# Side-chain requirements of a minibinder against a HigA-family antidote protein

A site that sets hydrophobic side chains beside carboxylates and exposed backbone poses a mixed chemical problem: a binder must cover the nonpolar surface without stranding polar groups. Here that site lay on a bacterial addiction module antidote protein of the HigA family. Nothing was tested at the bench, and all structures and effects on binding were predictions of a model.

Target sequence: MRMRRKPTTPGEILSEEFLKPMKMTQGQLARHLGCDVKVINRIVNGRSSVTAEMAIKLAAAFGTTPEFWLNAQQAVNLYKASLKVKKRPRPLSKAG

Starting minibinder, 92 residues: GLLKLLDSKEGIIMFIRLFMRVVFNNGEPSNDPKMLKKIKKYGKTFEKYYKLIGKKKGKLSDKEHKKIKKDLKEILKDEDFAAWIRKNIMSN

Predicted starting complex, target first:
């Protein structure tokens, strides 16, 4: 079993690298993105995943790519799944 | 584009921090072995300046800004790497 350290979540990145340095509240971001502040709050707290739609909105707002946010979310998803997958399937052999 | 991001201390700091988050925290940053070698090679410069930014608590001097900008501009002359940055990190 390959042990990975817990990745930084998209919500942690949003809070630590964007909101805090810009002194921007979650409510201000929500208004800018046209969504409910509860959506932003759940992402920041790691209770909701960043969707493709939200990744596009965050990318536009902050000058990143959507892939930046989606890749960060994928790292979290793979980490959580790795804790659940106890036995990994063997590679399929090619019949020769 | 990306070169204009380097014109401010805030832009450079954000760029370096976001790059390091991809490299350190997101598992495999590329499925292309040639690009992975470039990320590891250029990542040494990003890591050096990431550590400096941390030591300085995000307060870079004009001299430090100029030096970091020069080094990153040289790295970004690698068009394959710059394209990877524009796809995966910063769209500017």
């Amino acid at each position: 079993m390959r042990m990975r350290r817990k990745p930084t979540t998209p919500g942690e990145i949003l809070s630590e690298e964007f909101l805090k340095p810009m002194k921007m509240t979650q409510g201000q971001l929500a208004r800018h993105l046209g969504c409910d502040v509860k959506v932003i709050n759940r992402i920041v707290n790691g209770r909701s995943s960043v969707t493709a739609e939200m990744a596009i909105k965050l990318a536009a707002a902050f000058g990143t790519t959507p892939e930046f946010w989606l890749n960060a979310q994928q790292a979290v998803n793979l980490y959580k799944a790795s804790l659940k997958v106890k036995k990994r399937p063997r590679p399929l052999s090619k019949a020769g | 584009g990306l070169l204009k991001l380097l014109d401010s201390k805030e832009g450079i700091i954000m760029f370096i921090r976001l790059f390091m988050r991809v490299v350190f925290n997101n598992g495999e940053p590329s499925n292309d072995p040639k690009m992975l070698k470039k990320i590891k090679k250029y990542g040494k410069t990003f890591e050096k300046y990431y550590k400096l930014i941390g030591k300085k608590k995000g307060k870079l001097s004009d001299k430090e800004h100029k030096k970091i900008k020069k080094d990153l501009k040289e790295i970004l002359k690698d068009e394959d790497f710059a394209a990877w940055i524009r796809k995966n990190i910063m769209s500017n």

Binder helix 2 lay across target Ile13, Glu17, Phe18 and Phe68, while binder residues 87 to 91, at and just beyond the end of helix 5, followed the target loop from Gly63 to Thr65. Each mutant was made from the parent sequence, meaning the best binder at that point.

## Helix 2 and the binder's C-terminal segment

L18M+V22L changed binder Leu18, which lay against target Glu17, Phe18 and Phe68, and binder Val22, which also met Phe68. The modelled interaction became much weaker, and the mutant could not be placed reliably. The longer side chains may have fitted the aromatic patch poorly, though their effects were not separated.

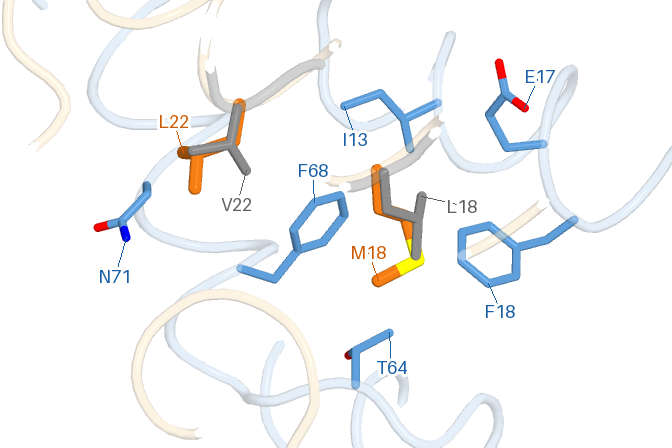
L18M+V22L near target Phe18 and Phe68, with old side chains in gray, new ones in orange and target residues in blue. The close-ups each come from a single predicted structure, whose polar contacts are dashed; a bond that most other predictions lack is treated as absent in the text.

G27P altered a binder loop glycine that had no consistent contact with the target. This strengthened the modelled interaction, and the mutant became the parent sequence. Pro27 made no lasting contact either, so any explanation was indirect: proline restricts the backbone and may have steadied the loop after helix 2.

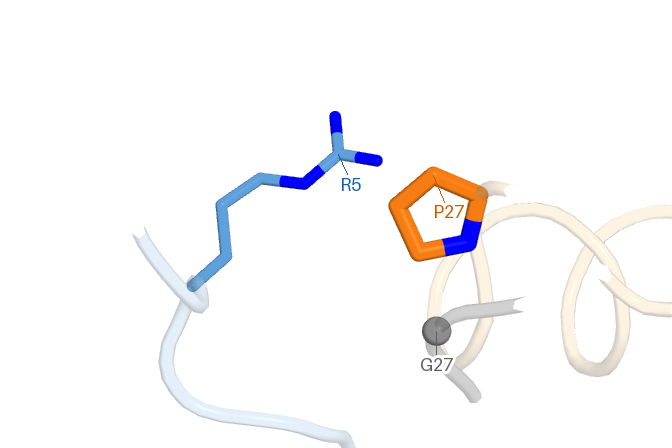
G27P near target Arg5, with the old binder superposed on the new pose.

N88R+S91N replaced binder Asn88, whose backbone hydrogen-bonded to target Thr65, and binder Ser91, which bonded to the backbone of target Gly63 and Thr64. A much weaker modelled interaction resulted, with no well-defined binding mode. Larger side chains may have kept the two backbones apart.

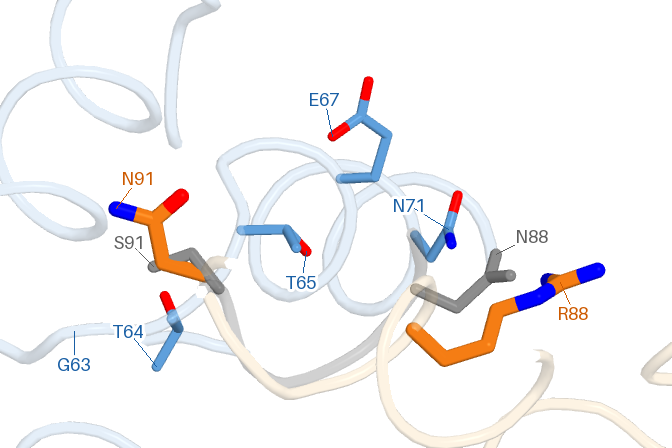
N88R+S91N beside target Gly63, Thr64 and Thr65.

R17T+N25Y changed binder Arg17, then salt-bridged to target Glu17, and binder Asn25, which touched target Pro7 and Thr8 and hydrogen-bonded to the Thr8 backbone. The modelled interaction weakened sharply, and the binder's position became uncertain. Threonine lacks the charge for the salt bridge and tyrosine lacks the compact amide, so either could have contributed.

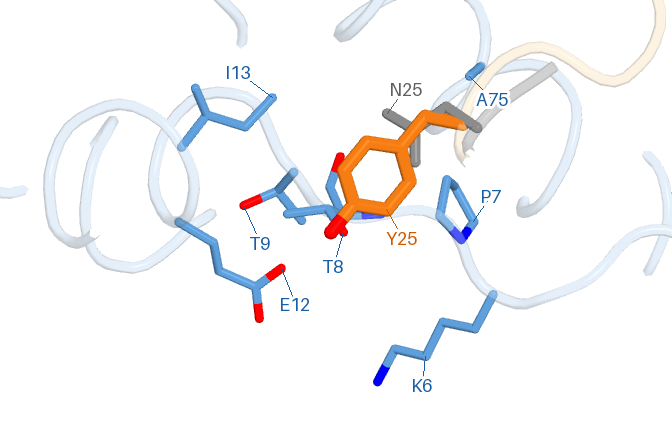
N25Y near target Pro7, Thr8 and Ala75, with the mutant superposed on the earlier pose.

In V22Y+N25L, the binder residues replaced were the valine against target Phe68 and the asparagine bonded to target Thr8. The modelled interaction was far weaker. Tyr22 still met Phe68 and hydrogen-bonded to target Asn71, while Leu25 touched target Pro7, Thr8 and Ala72 without the backbone bond. Binder Leu18 lost target Glu17 and binder Lys87 lost its bond to target Thr65, suggesting that the new contacts came at the cost of shifting the binder.

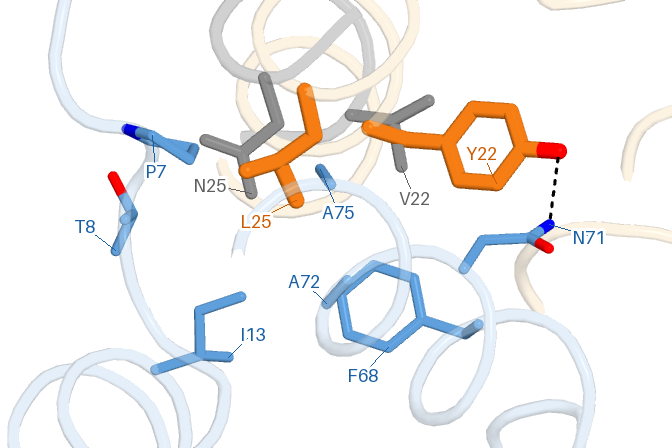
V22Y+N25L among target Pro7, Thr8, Phe68, Asn71 and Ala72.

L18V+F24Y shortened the binder leucine on the aromatic patch and added a hydroxyl to binder Phe24, which rested on target Arg5 and bonded to it through its own backbone. The pair weakened the modelled interaction. Val18 kept target Phe18 and Phe68 but no longer reached Glu17, and Tyr24 only grazed Arg5. Either loss might have been responsible.

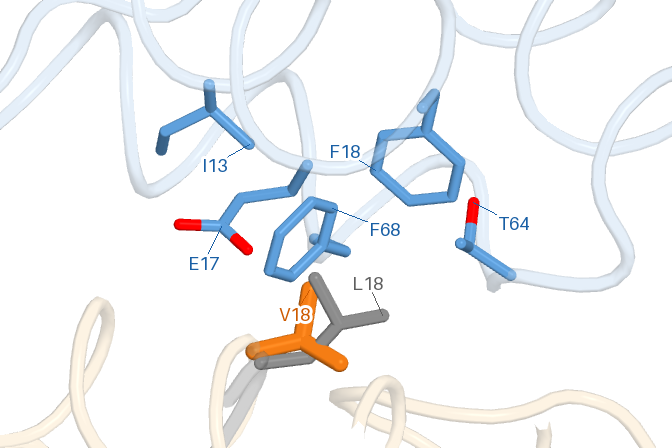
L18V facing target Glu17, Phe18 and Phe68.

R21K+I89L made two conservative substitutions. Binder Arg21 had hydrogen-bonded to target Thr8, touched Ile13 and formed a salt bridge with Glu17, while binder Ile89 had paired its backbone with that of target Thr65. The modelled interaction became much weaker, leaving no dependable pose. Lysine keeps the charge but may have been unable to span the partners of the guanidinium group; an effect of Leu89 was not excluded.

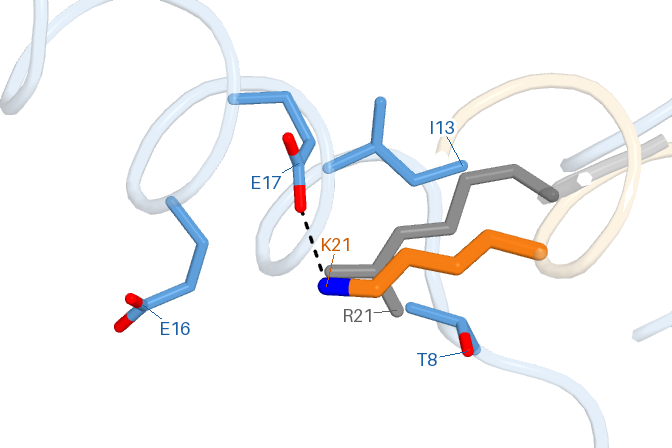
R21K near target Thr8, Ile13 and Glu17.

V22R alone replaced the binder valine touching target Phe68. It greatly weakened the modelled interaction, and no convincing complex emerged. Together with the leucine and tyrosine mutants, this suggested that position 22 had little room for a larger side chain, with buried charge a probable further cost.

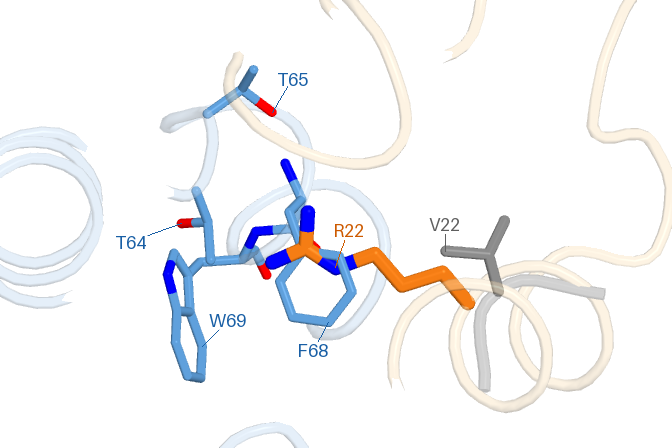
V22R near target Thr64, Thr65 and Phe68, with the mutant superposed on the earlier pose.

I89Y+S91T changed binder Ile89 and Ser91, whose backbones paired with target Thr65 and Gly63, respectively. The outcome was a far weaker modelled interaction without a settled arrangement. Although both new residues retain the same backbone groups, the aromatic ring or the added methyl may have hindered their approach to the target loop.

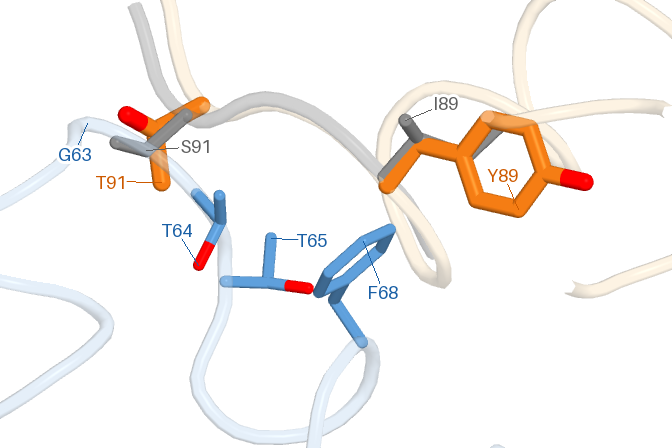
I89Y+S91T beside target Gly63, Thr64, Thr65 and Phe68.

L18Q put an amide in place of the binder leucine that contacted target Glu17, Phe18 and Phe68. The modelled interaction weakened greatly, and the mutant had no reliable placement. This single substitution pointed to a need for nonpolar character, since aromatic rings offer an amide little compensation for the water it sheds.

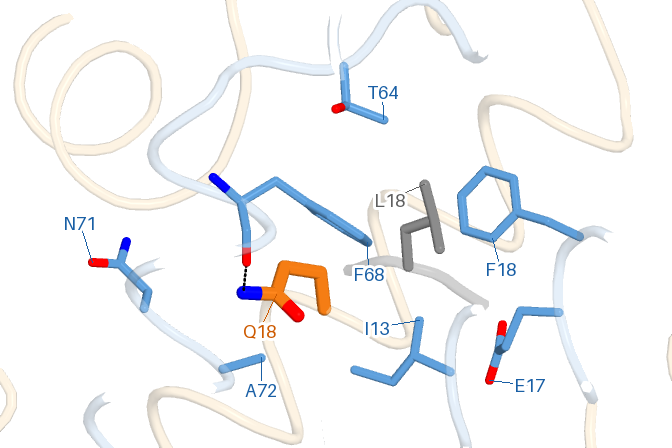
L18Q facing target Glu17, Phe18 and Phe68.

## The Glu17 and Phe18 region of the target and its surroundings

M14R+K66E replaced binder Met14, which lay on target Phe18, and binder Lys66, a helix 4 residue without persistent target contact. The modelled interaction grew stronger, and both substitutions entered the parent sequence. Arg14 still lay on Phe18, and Glu66 remained unengaged. Arginine may have suited the aromatic ring and nearby target Glu17, but no new salt bridge appeared, and neither substitution could be credited alone.

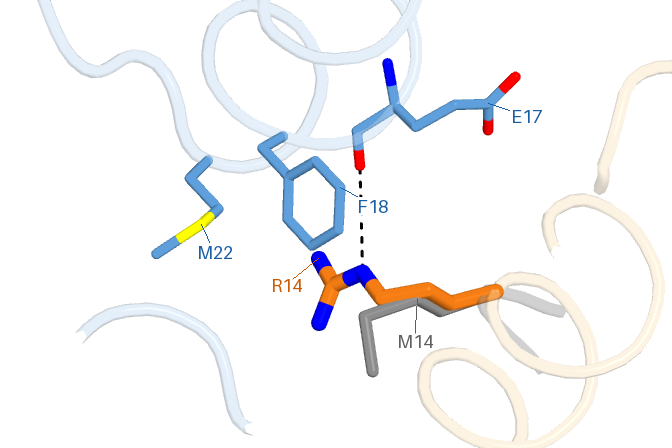
M14R near target Glu17, Phe18 and Met22.

L18M+N88T altered binder Leu18 on the aromatic patch and binder Asn88, whose backbone then bonded to target Thr65 and Phe68. This mutant's modelled interaction was much weaker. Met18 touched target Phe18, Thr64 and Phe68 but not Glu17, Thr88 kept only the Thr65 bond, and binder Lys87 lost its own bond to Thr65. Either substitution may have disturbed the alignment along the target loop.

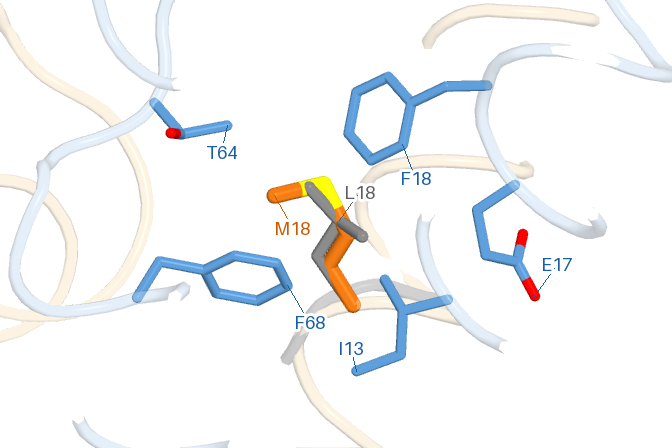
L18M among target Glu17, Phe18, Thr64 and Phe68.

R14G+P27Q removed the binder side chain covering target Phe18 and replaced the binder's loop proline, which had no regular partner. The modelled interaction weakened substantially. Gly14 made no sustained contact, Gln27 merely brushed target Arg2, Met3 and Arg4, and binder Asn25 lost target Ala75. An uncovered Phe18 and a more flexible binder backbone were both plausible causes.

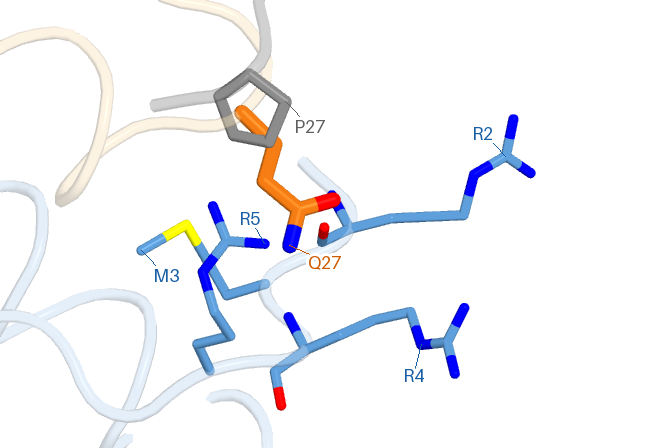
P27Q near target Arg2, Met3, Arg4 and Arg5.

R14E reversed the charge of the binder residue on target Phe18. A much weaker modelled interaction followed, with no trustworthy pose. Because both methionine and arginine had been accommodated here, the likely problem was the negative charge, placed against an aromatic ring and near target Glu17.

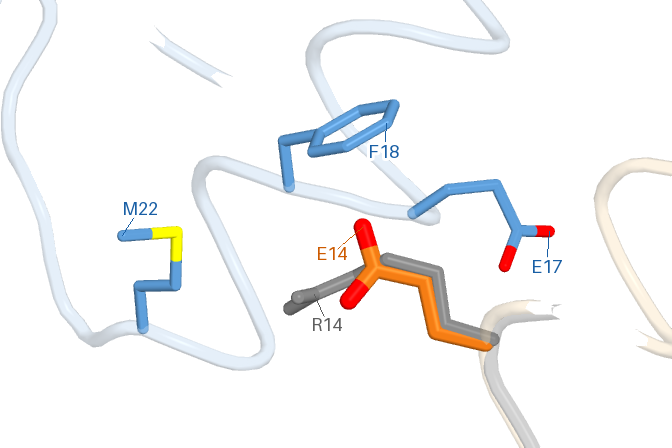
R14E near target Glu17, Phe18 and Met22, with the mutant superposed on the earlier pose.

## The target's N-terminal loop and adjoining helix

N25M replaced the binder asparagine that touched target Pro7, Thr8 and Ala75 and bonded to the Thr8 backbone. The modelled interaction became far weaker. Met25 met target Ile13 and Ala72 instead, and binder Phe24 came away from target Arg5. Consistent with the tyrosine and leucine mutants, the short amide appeared to hold the target loop against helix 2.

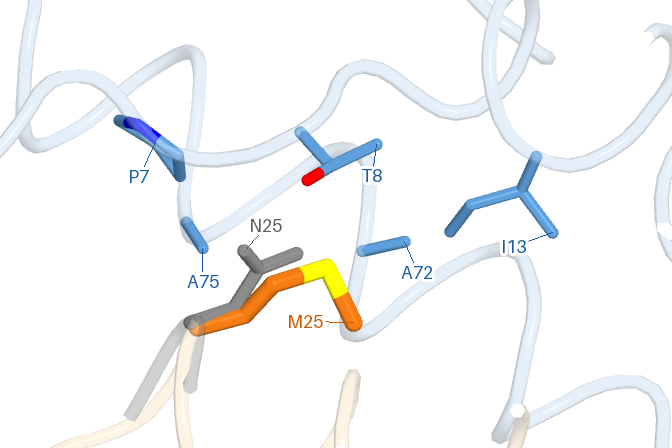
N25M among target Pro7, Thr8, Ile13, Ala72 and Ala75.

R17M+R21M neutralized the binder arginines salt-bridged to target Glu17, of which Arg21 also bonded to target Thr8. The modelled interaction got weaker. Met17 still touched Glu17 and Met21 touched target Thr8 and Ile13, but the salt bridges and hydrogen bond disappeared, as did the contact of binder Leu18 with Glu17. Methionine apparently supplied some of arginine's packing without its polar interactions.

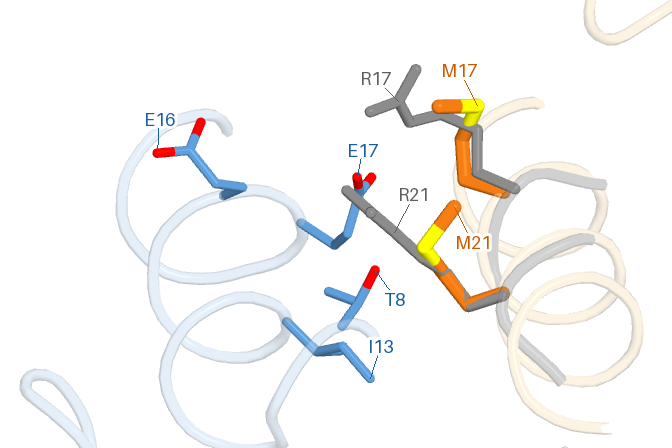
R17M+R21M near target Thr8, Ile13 and Glu17.

F24Y+M35I changed binder Phe24, which by then rested on target Arg5 without a hydrogen bond, and binder Met35 in helix 3, which had no stable target contact. The modelled interaction strengthened, and both substitutions were carried forward. Tyr24 lay against Arg5 and bonded to it through the binder backbone, while Ile35 gained no contact. That bond may have helped, but the roles were not separated, and Tyr24 had scarcely reached Arg5 in L18V+F24Y, so any benefit probably depended on context.

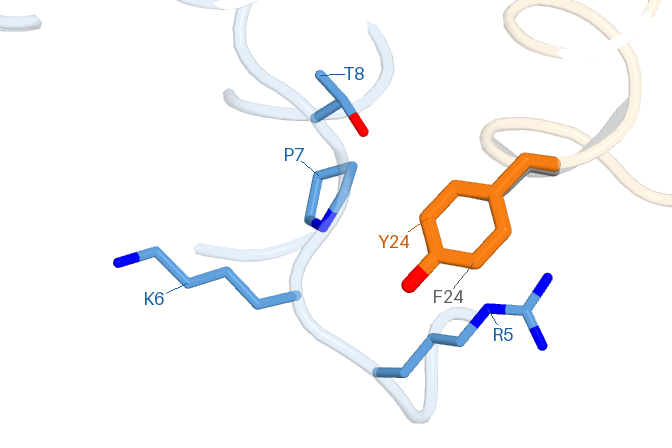
F24Y beside target Arg5, Lys6, Pro7 and Thr8.

R14D+L18I replaced binder Arg14, on target Phe18, and binder Leu18, against target Glu17, Phe18 and Phe68. The modelled interaction was much weaker, and no clear binding mode remained. Aspartate probably carried the same charge penalty as glutamate at position 14, so the effect of isoleucine's different branching could not be judged.

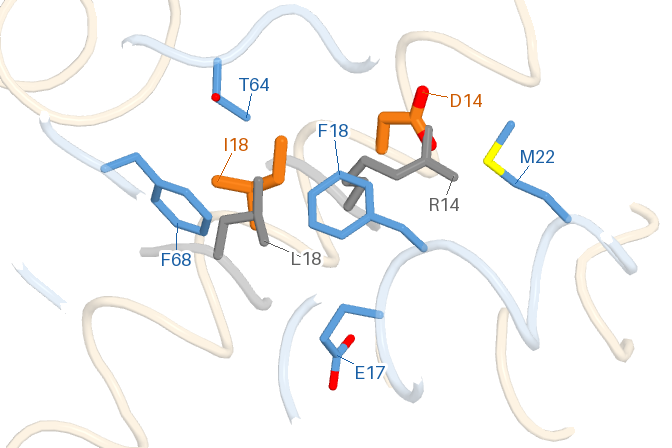
R14D+L18I near target Glu17, Phe18 and Phe68.

## The interface as a whole

The best design carried M14R+F24Y+G27P+M35I+K66E. Its modelled interaction was much stronger than that of the starting minibinder, and its interface was predicted with confidence.

Final sequence: GLLKLLDSKEGIIRFIRLFMRVVYNNPEPSNDPKILKKIKKYGKTFEKYYKLIGKKKGKLSDKEHEKIKKDLKEILKDEDFAAWIRKNIMSN

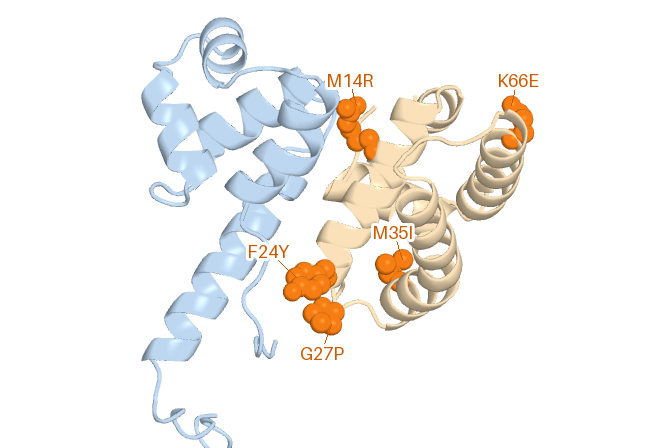
The final complex, with the target in pale blue, the binder in pale orange and side chains that differ from the start as orange spheres.

The predictions favored a closely fitted nonpolar center, with binder Leu18 against target Phe18 and Phe68 and the small binder Val22 against Phe68. Around it, they favored arginines at binder positions 17 and 21 for salt bridges to target Glu17, and a long, non-acidic side chain such as arginine at position 14 over target Phe18. The target's N-terminal loop was best met by binder Asn25, bonded to the Thr8 backbone, and an aromatic residue at binder position 24 against Arg5. Proline was preferred to glycine at binder position 27.

Binder residues 87 to 91 held target Gly63 to Thr65 mainly through backbone hydrogen bonds, and the predictions favored keeping Asn88, Ile89 and Ser91, although these were only changed in double mutants. The clearest things to avoid in the binder were negative charge at position 14, a polar side chain at 18, a large or charged one at 22, and loss of the amide at 25.